# Side-chain recognition between a minibinder and CsrA

CsrA is a bacterial RNA-binding protein that regulates translation. The site considered here comprises a helix bearing both nonpolar and charged side chains, the loop before it, and neighbouring strands rich in basic residues.

Target sequence: MLVLSRQKNESIMIGDDVEIIIVDVRGDKVRLGITAPKTISVHRKEVYNAIQQEKAEQNTHKEQEQPVKHPTA

Starting binder, 94 residues: SNAEARRRARNYMRMFLDLVKDILENFDDQIAKGESEKAAKREAAENLTKSYRTHVRLFKRLKSNFPGNAREIDRYMRRLRREFRRVLRERLGQ

The two are predicted to dock like this:
Amino acid sequence: MLVLSRQKNESIMIGDDVEIIIVDVRGDKVRLGITAPKTISVHRKEVYNAIQQEKAEQNTHKEQEQPVKHPTA
Amino acid sequence: SNAEARRRARNYMRMFLDLVKDILENFDDQIAKGESEKAAKREAAENLTKSYRTHVRLFKRLKSNFPGNAREIDRYMRRLRREFRRVLRERLGQ
Repeated sequence: MLVLSRQKNESIMIGDDVEIIIVDVRGDKVRLGITAPKTISVHRKEVYNAIQQEKAEQNTHKEQEQPVKHPTA
Repeated sequence: SNAEARRRARNYMRMFLDLVKDILENFDDQIAKGESEKAAKREAAENLTKSYRTHVRLFKRLKSNFPGNAREIDRYMRRLRREFRRVLRERLGQ
């Protein structure tokens, strides 16, 4: 795990195309500015987790619709 | 279940409103620092629109996974659209 110390208005680069800037540091909150290409999605983790949950359940429903377990008349 | 779909819909709405709060807080901070109002409004509107589109897709997937709750989920999607348009018009001049 890489750990980098940054102060307000300093940033990190992830590859050539993603920059994360410390916009503000408050007592219990750090505000991050994120610049990234449109091809790279950026979400709060709880939003990302919700998207992944709904996708996984959608795939389960498709699997249940496809297989025929008992093809008797 | 009906209860699970309702719980998720409420939670997804809260996530959107929380992000709207952060976008507007940043907008207000930019104005207080003397940044260009036109530029700050454009940036906030772009981020709000991205968040809105993400949440529309999230609610559509929820509806696909819980078709028995479609009417209730559609009510949340109408509230989502109403809040999105309200903030664009009233705060961002769009």

On the target helix, V47, A50 and I51 offer nonpolar surface between E46 and a polar group formed by E54, E57 and Q58. The target's loop supplies R44, and its strands R26, K29 and R31. Two binder helices cover this site.

Each mutant carries substitutions in the binder and is compared with the working design, the best so far. All structures and outcomes are predicted by computation, and none has been checked by experiment.

Mutant 1 combines Y12W, R61H and N65E. On the binder's first helix, Y12 lies against target A50 and hydrogen-bonds to E54. On the second, R61 contacts target E54, K55 and Q58, while N65 hydrogen-bonds to E54 and the target backbone. The mutant is a poorer predicted binder. Its pose shifts, W12 lacks the hydrogen bond, binder H61 bonds to target E57, and binder R8 and D22 lose salt bridges. Placing E65 near target E57 probably adds repulsion, although no single substitution can be blamed.

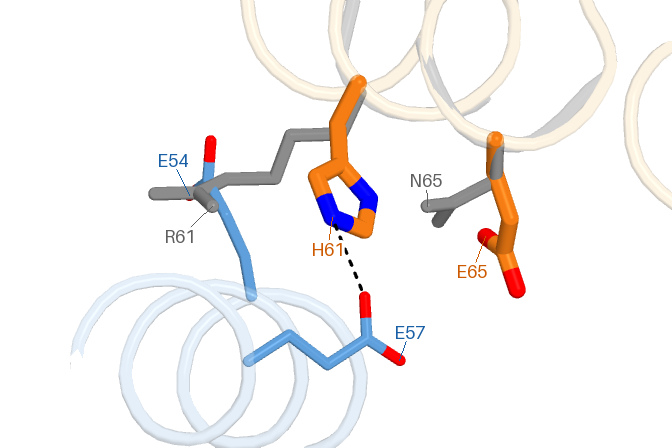
N65E and R61H near target E54 and E57, with the old binder laid onto the new pose, old side chains gray, new ones orange and target residues blue. Dashes in these pictures mark polar contacts in a single prediction; the discussion ignores those that don't recur across predictions.

Mutant 2 introduces F66I in a binder loop, where phenylalanine only grazes target E57. Predicted binding is essentially unchanged. Isoleucine makes no lasting contact and binder T54 leaves target H43, so neither contact seems critical.

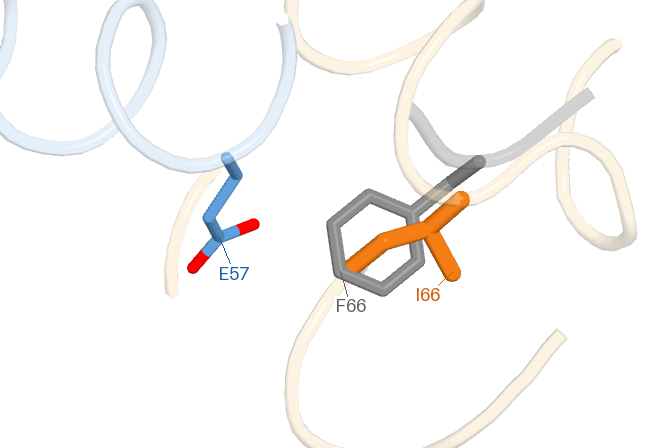
F66I beside target E57.

Mutant 3 makes L19I in the first helix, where leucine rests on target R44. It outperforms the starting design in silico and becomes the working design. Isoleucine rests on the same arginine, so the contacts do not explain the gain.

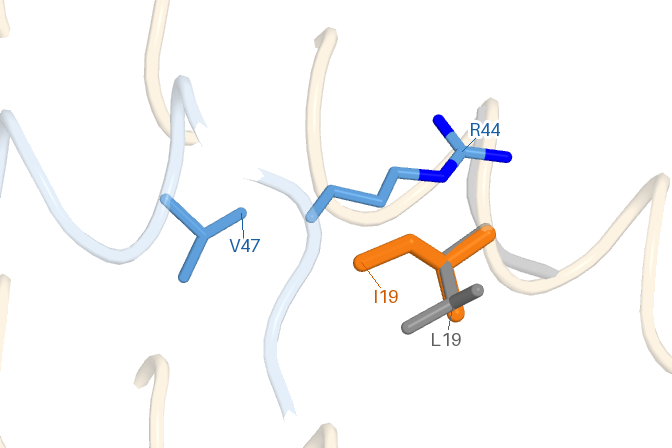
L19I with target R44 and V47.

Mutant 4 joins I19Y, R61K and L62H. Binder I19 touches target R44, while R61 and L62 both lean on target E54. The mutant performs about as well in silico, and the working design stays. Tyrosine still meets R44, lysine keeps arginine's hydrogen bond to target Q58, and histidine adds one to E54. Gains may offset losses, which include the salt bridge from binder D22 to R44.

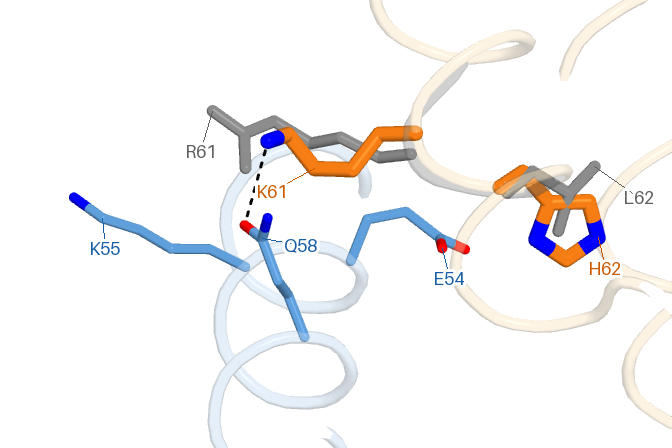
R61K and L62H with target E54, K55 and Q58.

Mutant 5, R61L, replaces the arginine that lies along target E54 and K55 and hydrogen-bonds to Q58. Predicted binding holds level, and the substitution is set aside. Leucine covers E54 and K55 without the hydrogen bond, while binder S64 gains one to Q58. The positive charge appears dispensable.

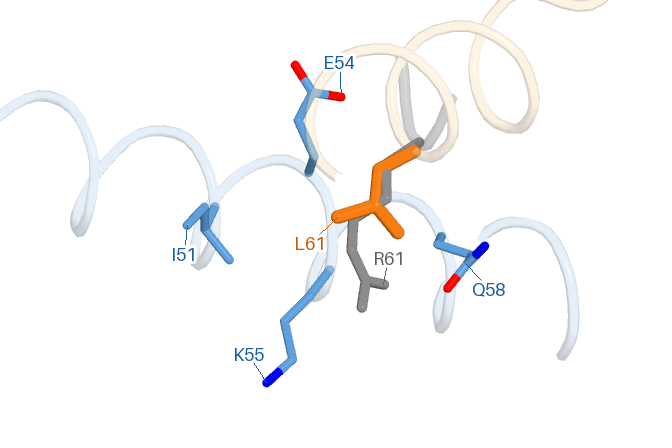
R61L with target I51, E54, K55 and Q58.

Mutant 6, Y12Q, exchanges the ring that covers target A50 and E54 for a flexible amide. This is predicted to impair binding severely. Glutamine scarcely reaches E54, suggesting that a polar group alone cannot reproduce tyrosine's packing and hydrogen bond.

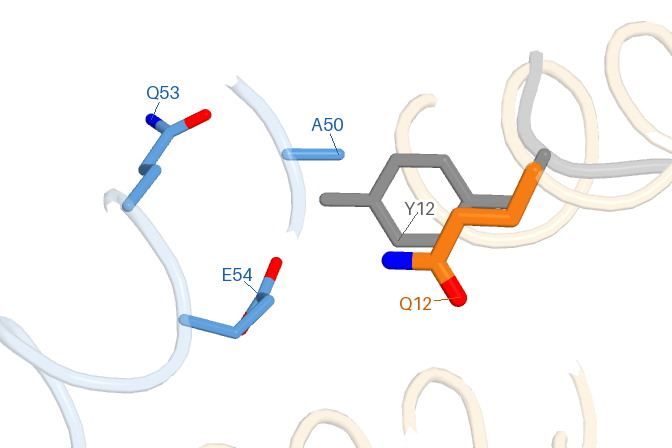
Y12Q with target A50, Q53 and E54.

Mutant 7 places D18S in the first helix, where aspartate shares a backbone hydrogen bond with target R44. The result is neutral in silico, leaving the working design as it is. Serine keeps that bond and adds another to R44, apparently for little net benefit.

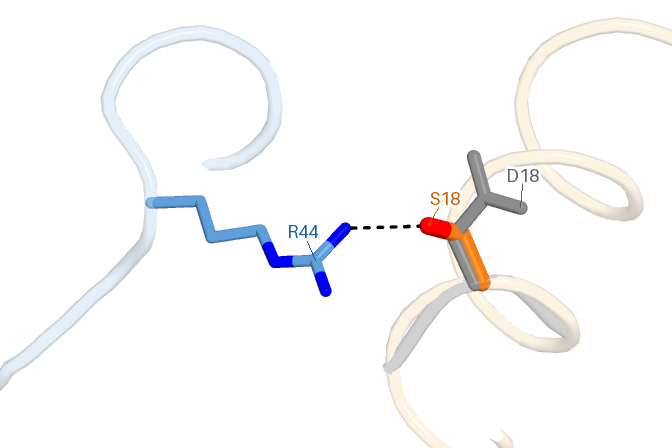
D18S beside target R44.

Mutant 8, S64G, removes a second-helix side chain that only brushes target Q58. Predicted binding hardly moves. Glycine has no persistent contact, and the serine probably contributes little.

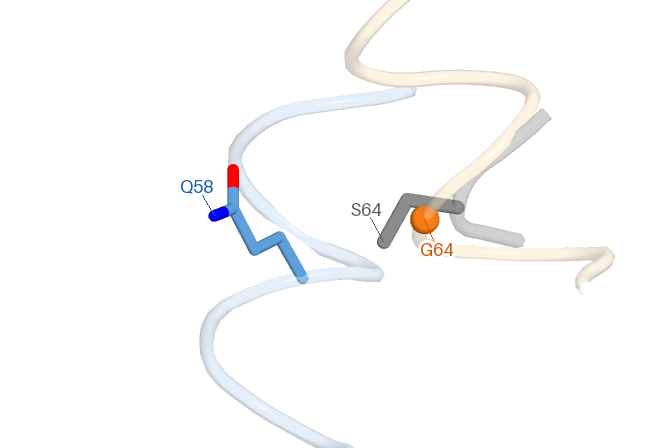
S64G beside target Q58.

Mutant 9 introduces M15K in the first helix, where methionine nestles against target E46 and V47. It is a far poorer predicted binder. Lysine touches E46 without forming a salt bridge and loses V47. The likely cost is putting a charge where nonpolar packing is needed, even with an acidic neighbour available.

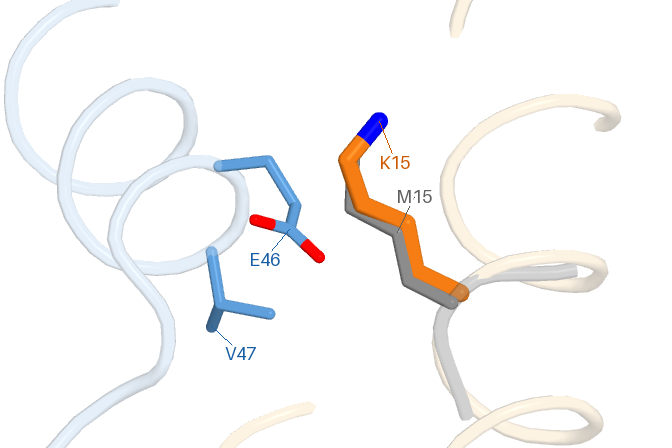
M15K with target E46 and V47.

Mutant 10 combines I19T, L58Y and L62H. Binder I19 and L62 meet target R44 and E54 respectively, and L58, on the second helix, sits against target A50, I51 and E54. The mutant greatly underperforms in silico. It cannot be placed reliably on the target, so its contacts are unknown. Tyrosine may crowd the nonpolar patch, but its effect is not isolated.

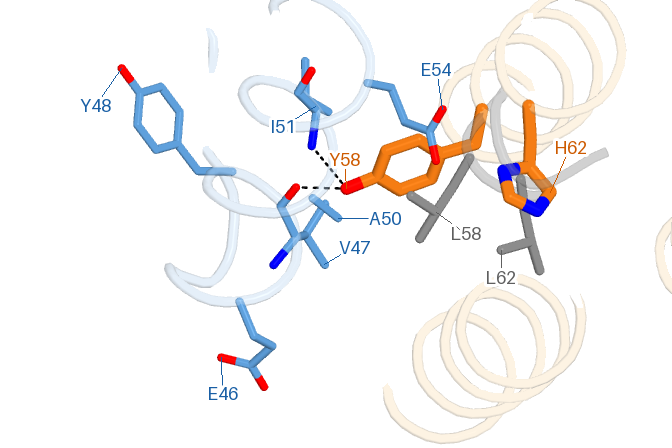
L58Y and L62H with target E46, V47, Y48, A50, I51 and E54.

Mutant 11 carries R8K, I19D and G68E. First-helix R8 forms salt bridges with target E54 and E57, I19 rests on target R44, and the binder's loop residue G68 has no regular partner. Together the substitutions are predicted to impair binding. Lysine bridges only to E54, aspartate pairs with R44, and E68 stays free. Binder D18 also comes close to the like-charged target E46. The new salt bridge seemingly fails to repay the lost packing and less favorable charge pairing elsewhere.

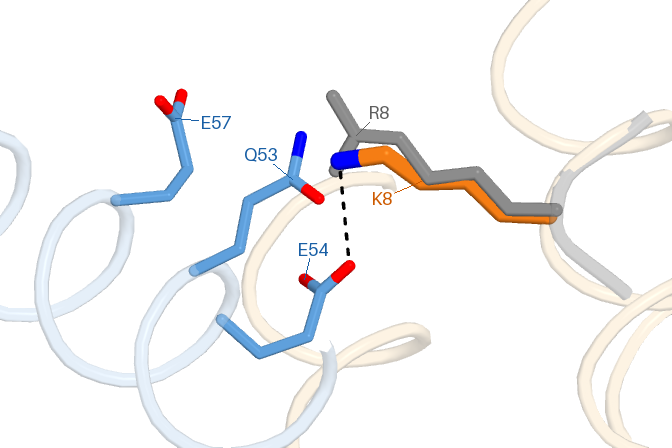
R8K with target Q53, E54 and E57.

Mutant 12 brings together Y12M, N26K and R61H. Binder Y12 and R61 both engage target E54, and first-helix N26 hydrogen-bonds to target R31. A much poorer predicted binder results. The pose shifts, methionine finds no stable contact, lysine only skims R31, and histidine bonds to target E57 instead of Q58. Given Y12Q, losing the tyrosine is a plausible cause, though the other substitutions may contribute.

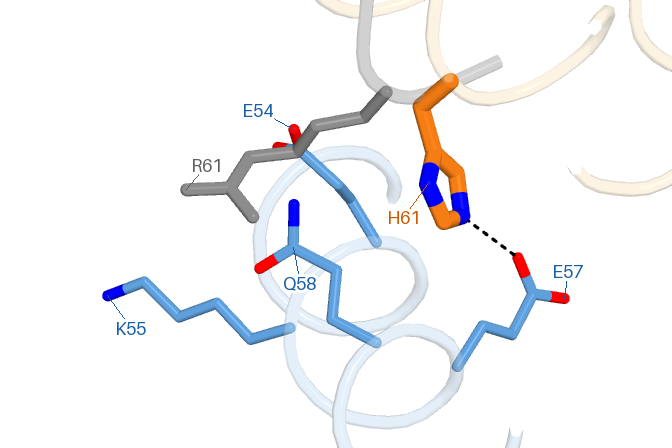
R61H with target E54, K55, E57 and Q58.

Mutant 13, L62F, enlarges a second-helix residue lying against target E54. It roughly matches the working design in silico and is not adopted. Phenylalanine keeps the same contact, which suggests room for a ring but no particular need for one.

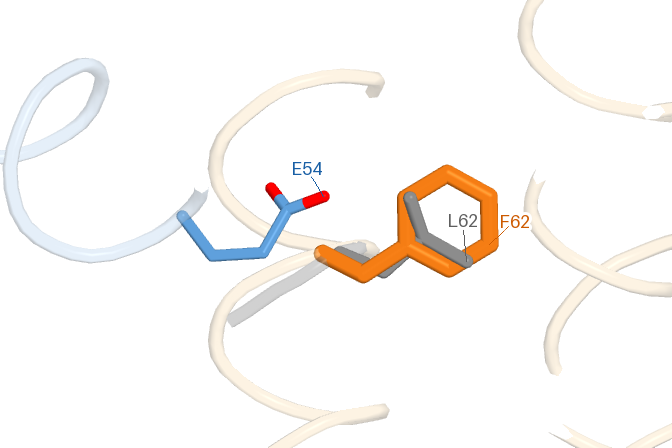
L62F beside target E54.

Mutant 14, Y12V, puts a short, branched side chain in place of the tyrosine spanning target A50 and E54. It underperforms by a wide margin in silico. Valine makes no sustained contact, and binder L62 also loses E54. Nonpolar character without reach seems insufficient here.

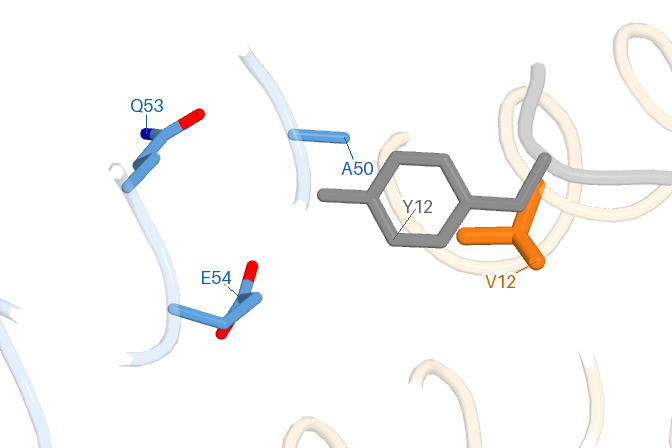
Y12V with target A50, Q53 and E54.

Mutant 15 makes N65Y at the end of the second helix. Asparagine hydrogen-bonds to the backbone of target E54 and Q58 and to the E54 side chain, and touches target E57 and H61. The substitution is predicted to impair binding greatly. No dependable pose emerges, but a bulky ring presumably cannot replace a compact amide held so close to the target backbone.

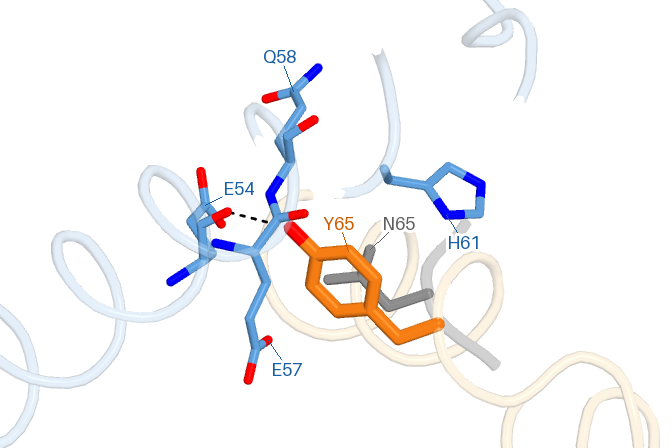
N65Y with target E54, E57, Q58 and H61.

Mutant 16 combines D18S, H55F and R61L. Binder D18 bonds to target R44, second-helix H55 lightly touches target V47, and R61 contacts target E54, K55 and Q58. This is a better predicted binder and becomes the working design. Serine adds its hydrogen bond to R44, leucine covers E54 and K55, and phenylalanine settles against V47. Since D18S and R61L are each neutral alone, fuller nonpolar contact through H55F is the likeliest explanation, though a joint effect remains possible.

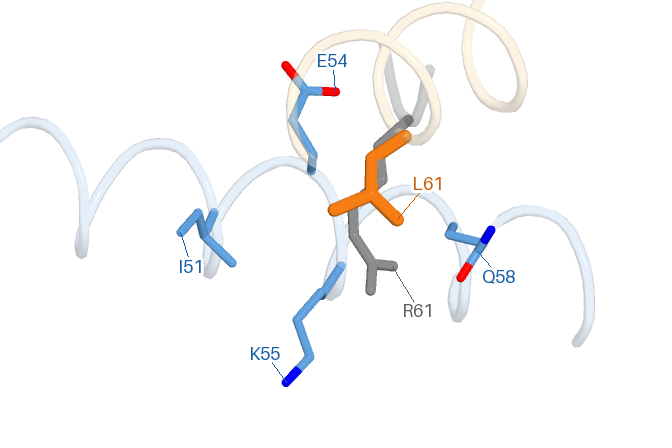
R61L with target I51, E54, K55 and Q58.

Mutant 17 carries Y12F, D29E and N65S. Binder Y12 and N65 both hydrogen-bond to target E54, while first-helix D29 pairs with target R26 and R31. In silico, it heavily underperforms the working design. Phenylalanine touches E54 but loses the hydrogen bond and target A50, glutamate pairs only with R31, and serine makes none of asparagine's hydrogen bonds. These conservative substitutions probably disturb precise polar geometry, in shares that cannot be separated.

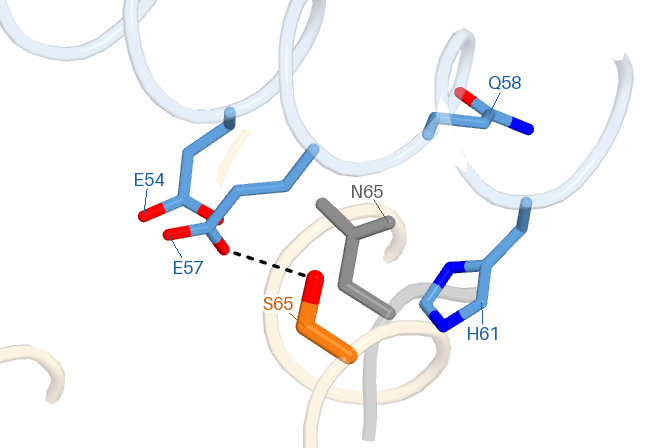
N65S with target E54, E57, Q58 and H61.

The best design overall is mutant 16, carrying D18S, L19I, H55F and R61L. It is a far better predicted binder than the starting design, and its interface is modelled with confidence.

Final sequence: SNAEARRRARNYMRMFLSIVKDILENFDDQIAKGESEKAAKREAAENLTKSYRTFVRLFKLLKSNFPGNAREIDRYMRRLRREFRRVLRERLGQ

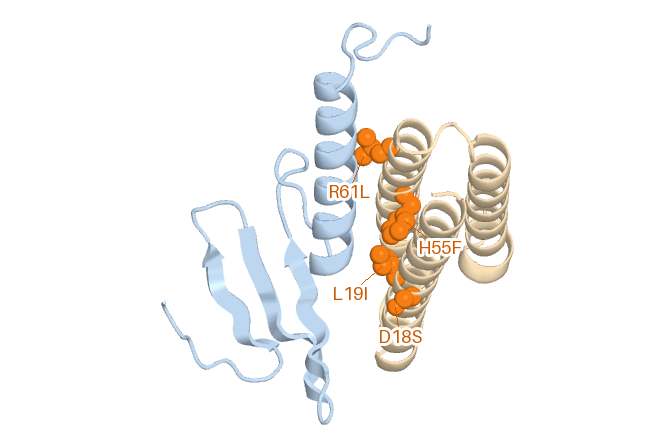
The final complex, with the target pale blue, the binder pale orange and the side chains from D18S, L19I, H55F and R61L as orange spheres.

The predictions favor a binder that covers the target's V47, A50 and I51 with nonpolar side chains, here M15, F55 and L58. They also favor precise polar partners for target E54: binder Y12 for its ring and hydroxyl, N65 for an amide that also reaches the backbone, and R8 for a charge shared with target E57. Isoleucine is preferred to leucine at binder position 19, against target R44, while the binder's acidic D22, E25 and D29 complement the basic loop and strands. Binder positions 18, 61, 62, 64 and 66 tolerate some variation. The changes to avoid are replacing Y12 or N65 and putting lysine at position 15, with less certain warnings against tyrosine at 58 and small polar residues at 19.